# Side-chain requirements of a nanobody against an Acinetobacter DUF6527 protein

The target was an Acinetobacter protein of the DUF6527 family, or possibly one domain of it. Its binding site combined strands bearing aromatic and aliphatic side chains with largely polar loops.

Target sequence: MKVQDFDGWYEHKCPGCNELHFIAVDEPFENGQQWTFNRDVNKPTFSPSINIVGKCHYFIKDGFIQYCSDSKHELAGQTIELPDMG

Starting nanobody: QVQLQESGGGLVQAGSSLRLACAATGSTSSIKIEGWYRQAPGKQRGMVAIISRRGVTEYADSVKGRFTISRDNAKNTVYLQMNSLKPEDTATYYCHAVVYIPTDYSKIQINYWGQGTQVTVSS

Backbone model:
């Protein structure tokens, strides 16, 4: 699996940062809207983007991580397949 | 702003125990997930154990049954009890904290790391 549940947070490996990131799907935004997650741990899609300030900004779609160009690592602007957890 | 300070590392014999501590100061109420990571020379940094604010834990397979993560809320301190230490546990151990700040459009995440504490296990 590419993402794994941890107490309502979905963890994944980030190749650009070489660390785990956590996505809180069920917490609403300040405007009352919710994250979306397709509930597929093998080909995850999350929306909208994940933004780790000063470090990493990306989308996850169909099991691929799509780094925005403002990410602060060598994979900025690239799309790669998420590695398996494990 | 969160500051993390590790303590408790050292040189021990295989089969021994150590307890690491990570004291957090600053805006600690905003921390959602805390953990211990380790990095051996020539290896990437890897998760050892993590704990949520509700006390849910996860461990790397290599340490299950030997290591225990716990949290003392009164001291804002997270502990890693390491039992039955093996030479392959030799690494720099880092404390980690995740802060999330919700916005209108994205989830803002800030990661904080301690400076690291060395654990060396001789055979």
């Amino acid at each position: 699996m590419k993402v794994q549940d941890f107490d309502g947070w979905y963890e994944h490996k980030c190749p650009g940062c070489n660390e785990l990131h956590f996505i809180a799907v069920d917490e609403p935004f300040e405007n009352g809207q919710q994250w979306t997650f397709n509930r597929d741990v093998n080909k995850p899609t999350f929306s909208p983007s994940i933004n780790i300030v000063g470090k990493c900004h990306y989308f996850i779609k169909d099991g691929f991580i799509q780094y925005c160009s403002d990410s602060k690592h060598e994979l900025a602007g690239q799309t790669i397949e998420l590695p398996d957890m494990g | 702003q969160v500051q993390l300070q590790e303590s408790g590392g050292g040189l021990v014999q295989a089969g021994s125990s150590l307890r690491l501590a990570c004291a957090a100061t600053g805006s600690t109420s905003s921390i959602k997930i805390e953990g211990w990571y380790r990095q051996a020379p020539g290896k990437q940094r890897g998760m050892v154990a993590i704990i949520s604010r509700r006390g849910v834990t996860e461990y790397a397979d290599s340490v299950k049954g030997r290591f225990t993560i716990s949290r003392d809320n009164a001291k804002n301190t997270v502990y890693l009890q390491m039992n039955s230490l093996k030479p392959e546990d030799t690494a720099t151990y880092y404390c980690h904290a995740v802060v999330y700040i919700p916005t209108d459009y994205s989830k803002i995440q800030i990661n904080y790391w301690g400076q690291g504490t060395q654990v060396t296990v001789s055979s």

Initially, the nanobody's CDR1 and CDR2 loops covered target F6, W9 and F22, while CDR3 paired with the backbone of target N51 and V53. All structures and effects on binding were computed rather than measured, and may be mistaken. Each candidate was made from the current lead and compared with it.

## 1. I108->S

Binder I108, in CDR3, rested against target N51 and V53. With serine, predicted affinity increased, and the candidate became the lead. S108 touched only N51, binder Q109 gained a hydrogen bond to the target F22 backbone, and binder K107 lost its backbone bond to N51. The loop may have settled differently, but these contacts did not clearly explain the gain.

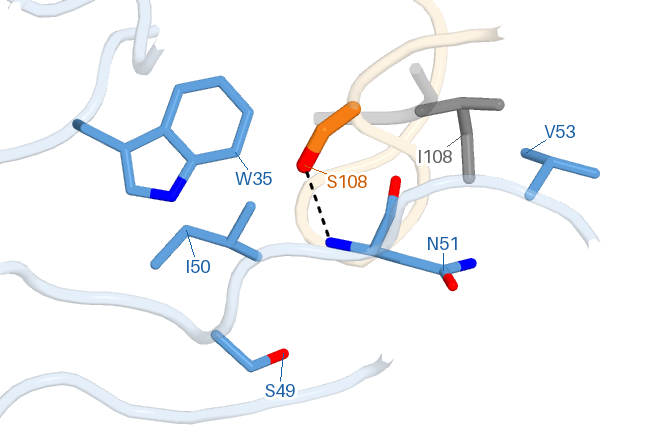
I108->S, with the old side chain gray, the new one orange, and target residues including N51 and V53 blue. Dashes in these pictures mark polar contacts in a single prediction; the description keeps to bonds found in a majority of the models.

## 2. Q109->Y

Binder Q109 touched target I52 and hydrogen-bonded to the target backbone at F22, N51 and V53. Tyrosine increased predicted affinity and was carried forward. It kept the pairing with N51 and V53, packed among target W9, W35, I50 and I52, and bonded to the target A24 backbone. The ring probably filled this hydrophobic pocket better than glutamine.

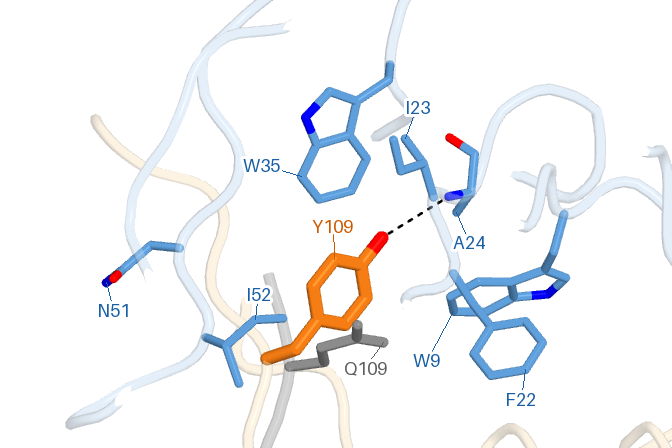
Q109->Y among target W9, A24, W35 and I52.

## 3. Y100->I

In CDR3, Y100 lay against target F29 and hydrogen-bonded to target Q33. Predicted affinity decreased with isoleucine, so tyrosine stayed. I100 touched target W9 instead, and binder K107 picked up target E27 and F29. These contacts apparently could not replace those of a long, hydrogen-bonding aromatic residue.

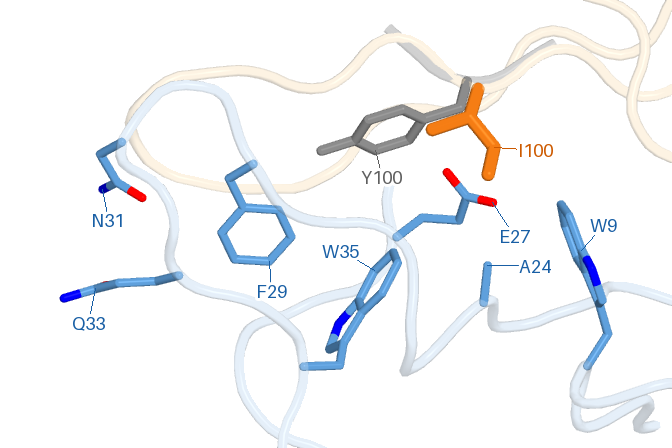
Y100->I near target W9, F29 and Q33.

## 4. K32->A

The CDR1 residue K32 contacted target W9 and F29. Shortening it to alanine decreased predicted affinity, and the lead stood. A32 still reached W9 but not F29, suggesting that lysine's long hydrocarbon stem had usefully spanned the two rings.

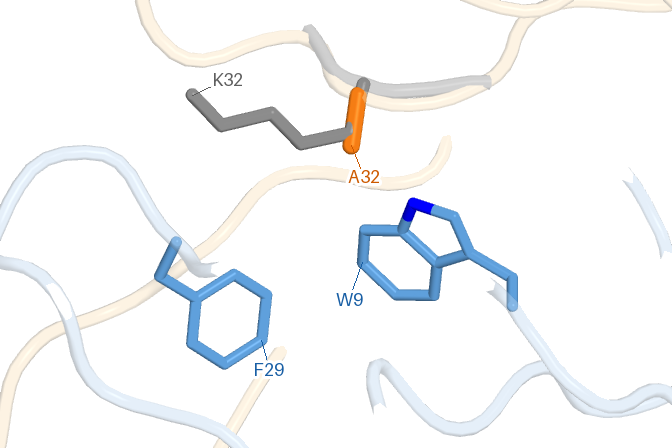
K32->A beside target W9 and F29.

## 5. Y109->S

Binder Y109 occupied the pocket lined by target W9, W35, I50 and I52. The serine candidate showed decreased predicted affinity and was dropped. Backbone pairing survived, but the packing and the bond to target A24 disappeared, presumably because serine was too short to fill the space.

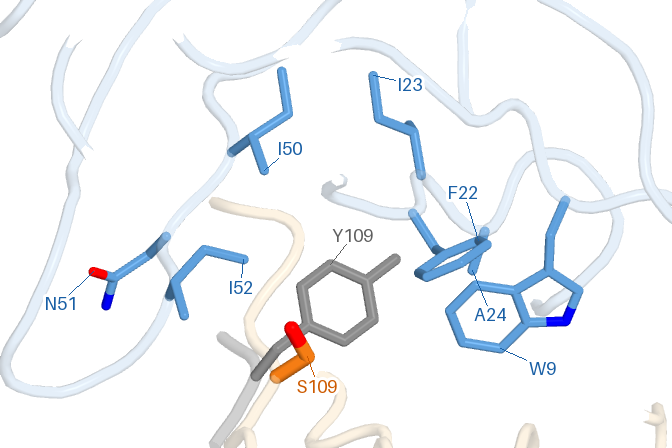
Y109->S with target W9, A24, I50 and I52.

## 6. I33->F + I50->M + N111->R

Binder I33 (CDR1) and I50 (CDR2) both contacted target F6 and F22, with I33 also reaching W9. In CDR3, N111 only grazed target E19, H21 and I52. Predicted affinity decreased sharply, and none of the substitutions was kept.

F33 and M50 retained their partners and R111 formed a salt bridge with E19, but binder Y109 lost target A24 and I50. Larger residues may have crowded the aromatic patch, although no single substitution could be blamed.

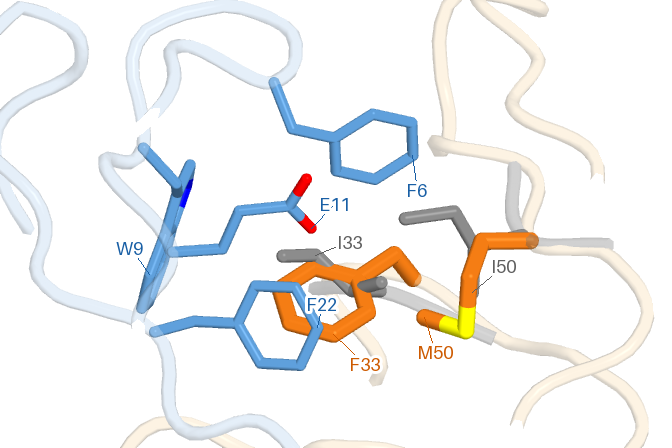
I33->F + I50->M against target F6, W9 and F22.

## 7. I50->T

Here binder I50, which lay on target F6 and F22, was changed alone. A large decrease in predicted affinity followed, and isoleucine was retained. The complex could not be modelled reliably, leaving the new contacts unknown. A smaller, more polar side chain plausibly covered the two rings poorly.

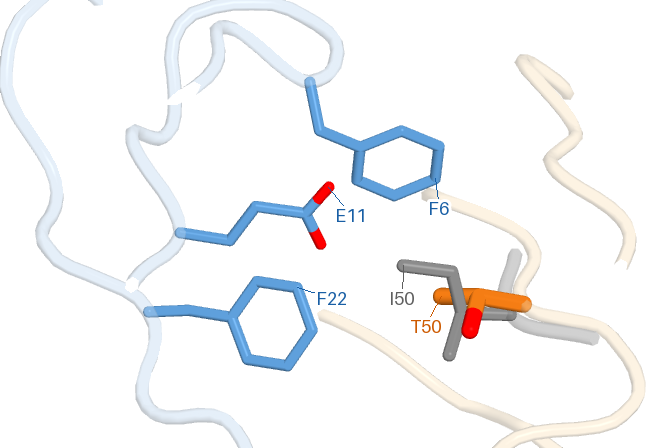
I50->T near target F6, E11 and F22.

## 8. V99->T + K107->R + N111->D

Within CDR3, V99 had no stable target partner, K107 lay along target Q33, Q34, W35 and P48, and N111 remained at the margin of the interface. Together the substitutions increased predicted affinity, giving a new lead.

R107 kept lysine's packing and added hydrogen bonds to the target backbone at Q34 and N51. D111 formed a salt bridge with target K55 despite the nearby negative charge of target E19, while T99 made no lasting contact. The new polar interactions were the likeliest cause, but their contributions could not be separated.

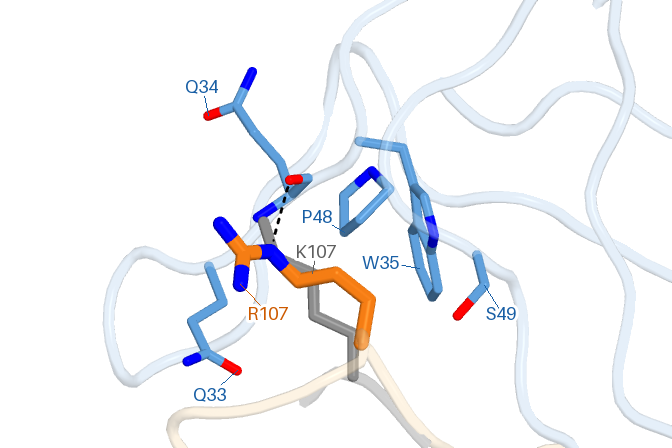
K107->R alongside target Q33, Q34, W35 and P48.

## 9. Y109->A

In the current lead, Y109 touched target I52 and bonded to the target F22 backbone, besides pairing with N51 and V53. Predicted affinity decreased with alanine, which was not adopted. A109 preserved only the pairing, again suggesting that the side chain mattered here.

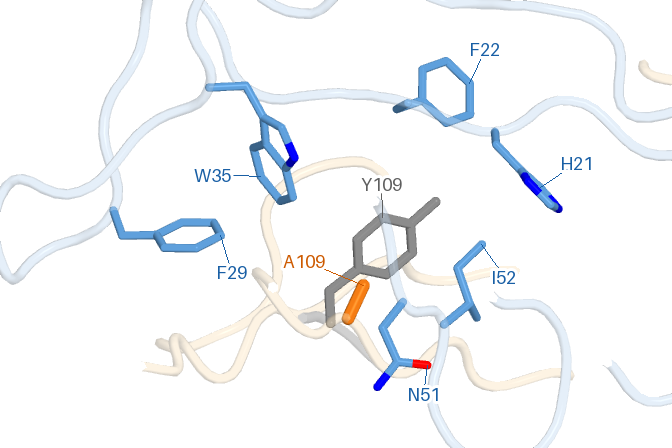
Y109->A with target F22, N51 and I52.

## 10. Y109->N

Asparagine next replaced the same binder tyrosine beside target F22 and I52. The result was a decrease in predicted affinity, leaving the lead unchanged. N109 kept the hydrogen bonds, including that to F22, but lost the packing against I52. Hydrogen bonding thus seemed insufficient without nonpolar bulk.

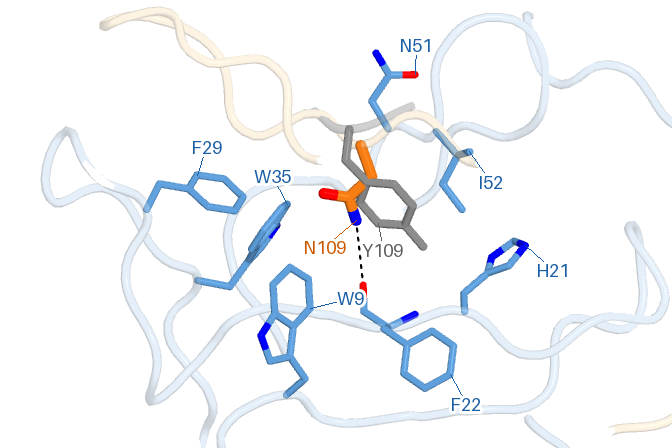
Y109->N with target W9, F22, N51 and I52.

## 11. K32->F + Y105->R + S108->I

Binder K32 touched target W9 and F29 and now formed a salt bridge with target E30. In CDR3, Y105 brushed target Q33, and S108 hydrogen-bonded to target N51. Predicted affinity increased, and all three substitutions entered the lead.

F32 gave up the salt bridge but packed against target W9, E27 and F29. R105 stayed peripheral, and the restored I108 regained target V53. An aromatic ring plausibly suited the surface around W9 and F29, though its effect was not isolated. Since serine had earlier been favored at 108, the reversion was not necessarily helpful.

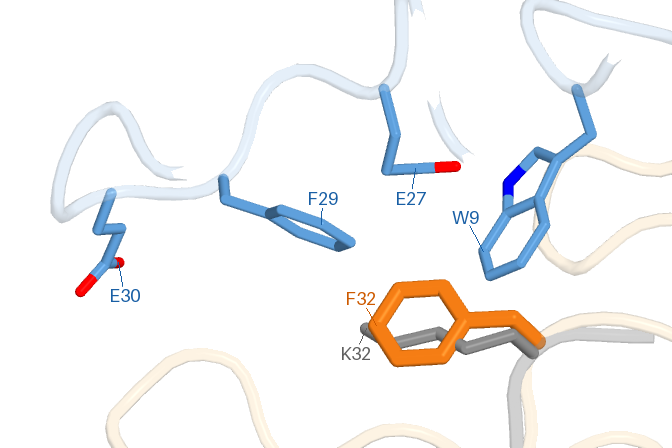
K32->F among target W9, E27, F29 and E30.

## 12. I33->M + I50->K + I101->Y

Binder I33 and I50 covered the target's F6, W9 and F22 patch, whereas I101 in CDR3 had no consistent partner. This combination decreased predicted affinity greatly and was discarded. M33 and K50 stayed on the patch, K50 formed a salt bridge with target E11, and Y101 reached target V53. Placing a charge against aromatic rings may have cost more than the bridge returned, but the other substitutions could also have contributed.

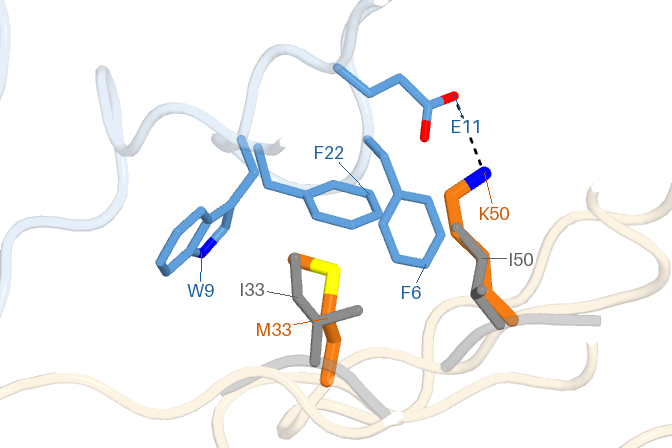
I33->M + I50->K with target F6, W9, E11 and F22.

## 13. T103->S

T103, in CDR3, made only glancing contact with target N31. Removing its methyl group decreased predicted affinity, so threonine remained. The S103 backbone bonded to target Q33, and binder R54 gained a salt bridge with target E27. Neither change explained the decrease.

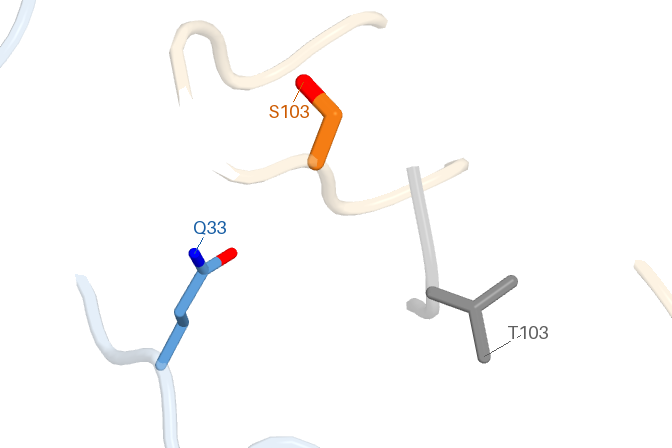
T103->S near target Q33, with the old binder overlaid on the new pose.

## 14. S52->M + R107->D + I108->K

In CDR2, S52 touched target F6 and hydrogen-bonded to target D7. Binder R107 engaged target Q33, Q34, W35 and P48, and I108 contacted target N51 and V53. Predicted affinity decreased steeply, and the candidate was set aside.

M52 reached target W9 but lost the D7 bond, while K108 kept isoleucine's partners. D107 bonded to target S49 and N51 but no longer reached Q33, Q34 or W35. The losses at 52 and 107 were both plausible causes.

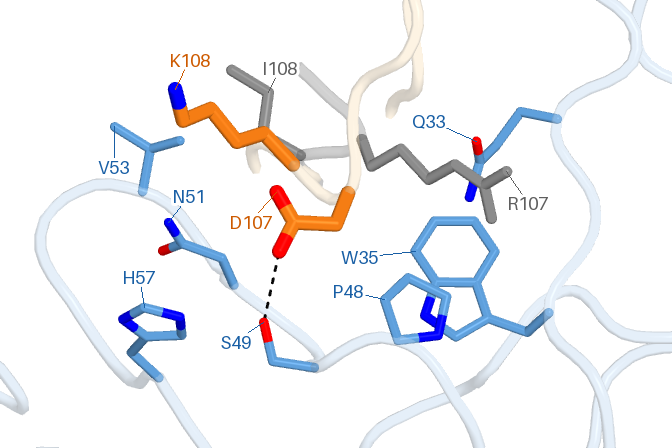
R107->D + I108->K near target W35, P48, S49, N51 and V53.

## 15. R54->V + P102->A + R105->K

R54, in CDR2, held target D7 through a salt bridge and a hydrogen bond to its backbone. Binder P102 rested on target F29, and R105 skimmed target Q33. The decrease in predicted affinity was large, and the lead was retained.

V54 scarcely reached D7, neither A102 nor K105 held a stable contact, and binder F32 lost target E27 and F29. Losing the charge pair and uncovering F29 may both have mattered.

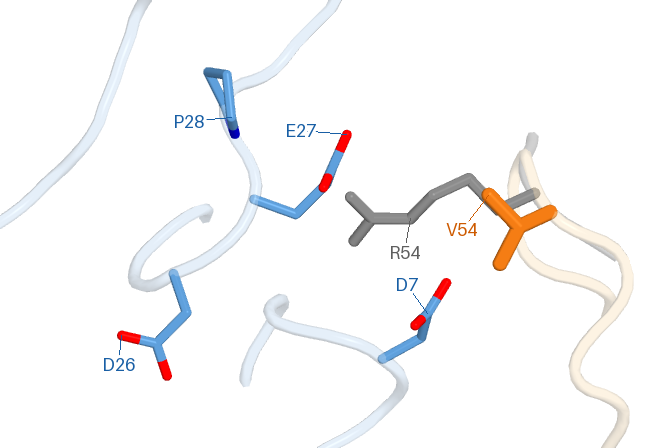
R54->V beside target D7 and E27.

## 16. Y109->L

Binder Y109 again sat among target W9, W35, I50 and I52 and bonded to the target A24 backbone. Leucine left predicted affinity essentially unchanged, and the lead kept tyrosine. L109 packed against W9, W35 and I52 without the A24 bond. Set beside serine, alanine and asparagine, this suggested that hydrophobic bulk mattered more than aromaticity or a hydroxyl group.

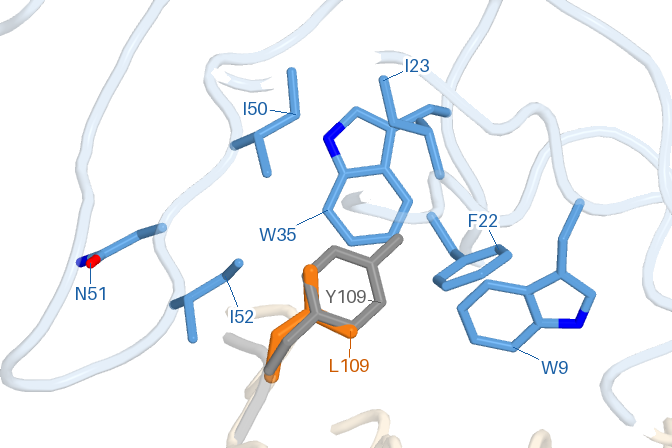
Y109->L among target W9, W35, I50 and I52.

## 17. D111->E

Binder D111 formed a salt bridge with target K55, close to target E19. Lengthening it to glutamate decreased predicted affinity, so aspartate stayed. E111 retained both charged neighbours but packed against target I52 instead of K55. Because the charge was conserved, a poorer geometric fit was a possible reason.

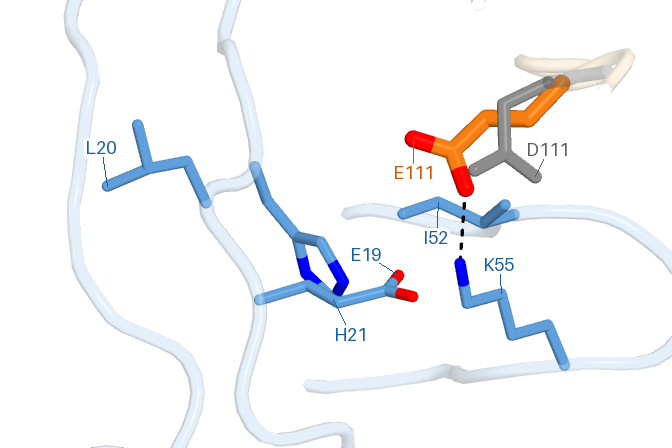
D111->E near target E19, I52 and K55.

## The final design and what the predictions favored

Candidate 11 was the best overall: QVQLQESGGGLVQAGSSLRLACAATGSTSSIFIEGWYRQAPGKQRGMVAIISRRGVTEYADSVKGRFTISRDNAKNTVYLQMNSLKPEDTATYYCHAVTYIPTDRSRIYIDYWGQGTQVTVSS

It differed from the start by K32->F + V99->T + Y105->R + K107->R + Q109->Y + N111->D. Its predicted affinity was far higher, and its interface was modelled with confidence.

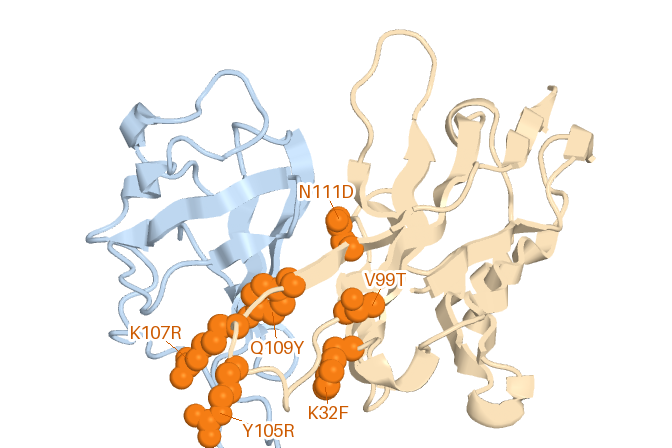
The final complex, with the target pale blue, the binder pale orange, and side chains differing from the start as orange spheres.

The predictions favored nonpolar coverage of two target surfaces. The F6, W9 and F22 patch was covered by binder I33 and I50, and every candidate that altered binder I50 fared much worse. The pocket around target W9, W35 and I52 called for a bulky hydrophobic residue at binder 109, either tyrosine or leucine, supported by backbone pairing. Beside target F29, tyrosine was preferred to isoleucine at binder 100, and binder 32 appeared to need enough size to reach both W9 and F29.

Around this core, the favored design paired binder S52 and R54 with target D7, R107 with the target Q33 to W35 loop, and D111 with target K55, although the evidence came mostly from combined substitutions. The predictions argued against small or amide side chains at binder 109, polar ones at 50, alanine at 32, and even the conservative T103->S and D111->E. They also disfavored candidates that gained a salt bridge while replacing the isoleucines on the aromatic patch.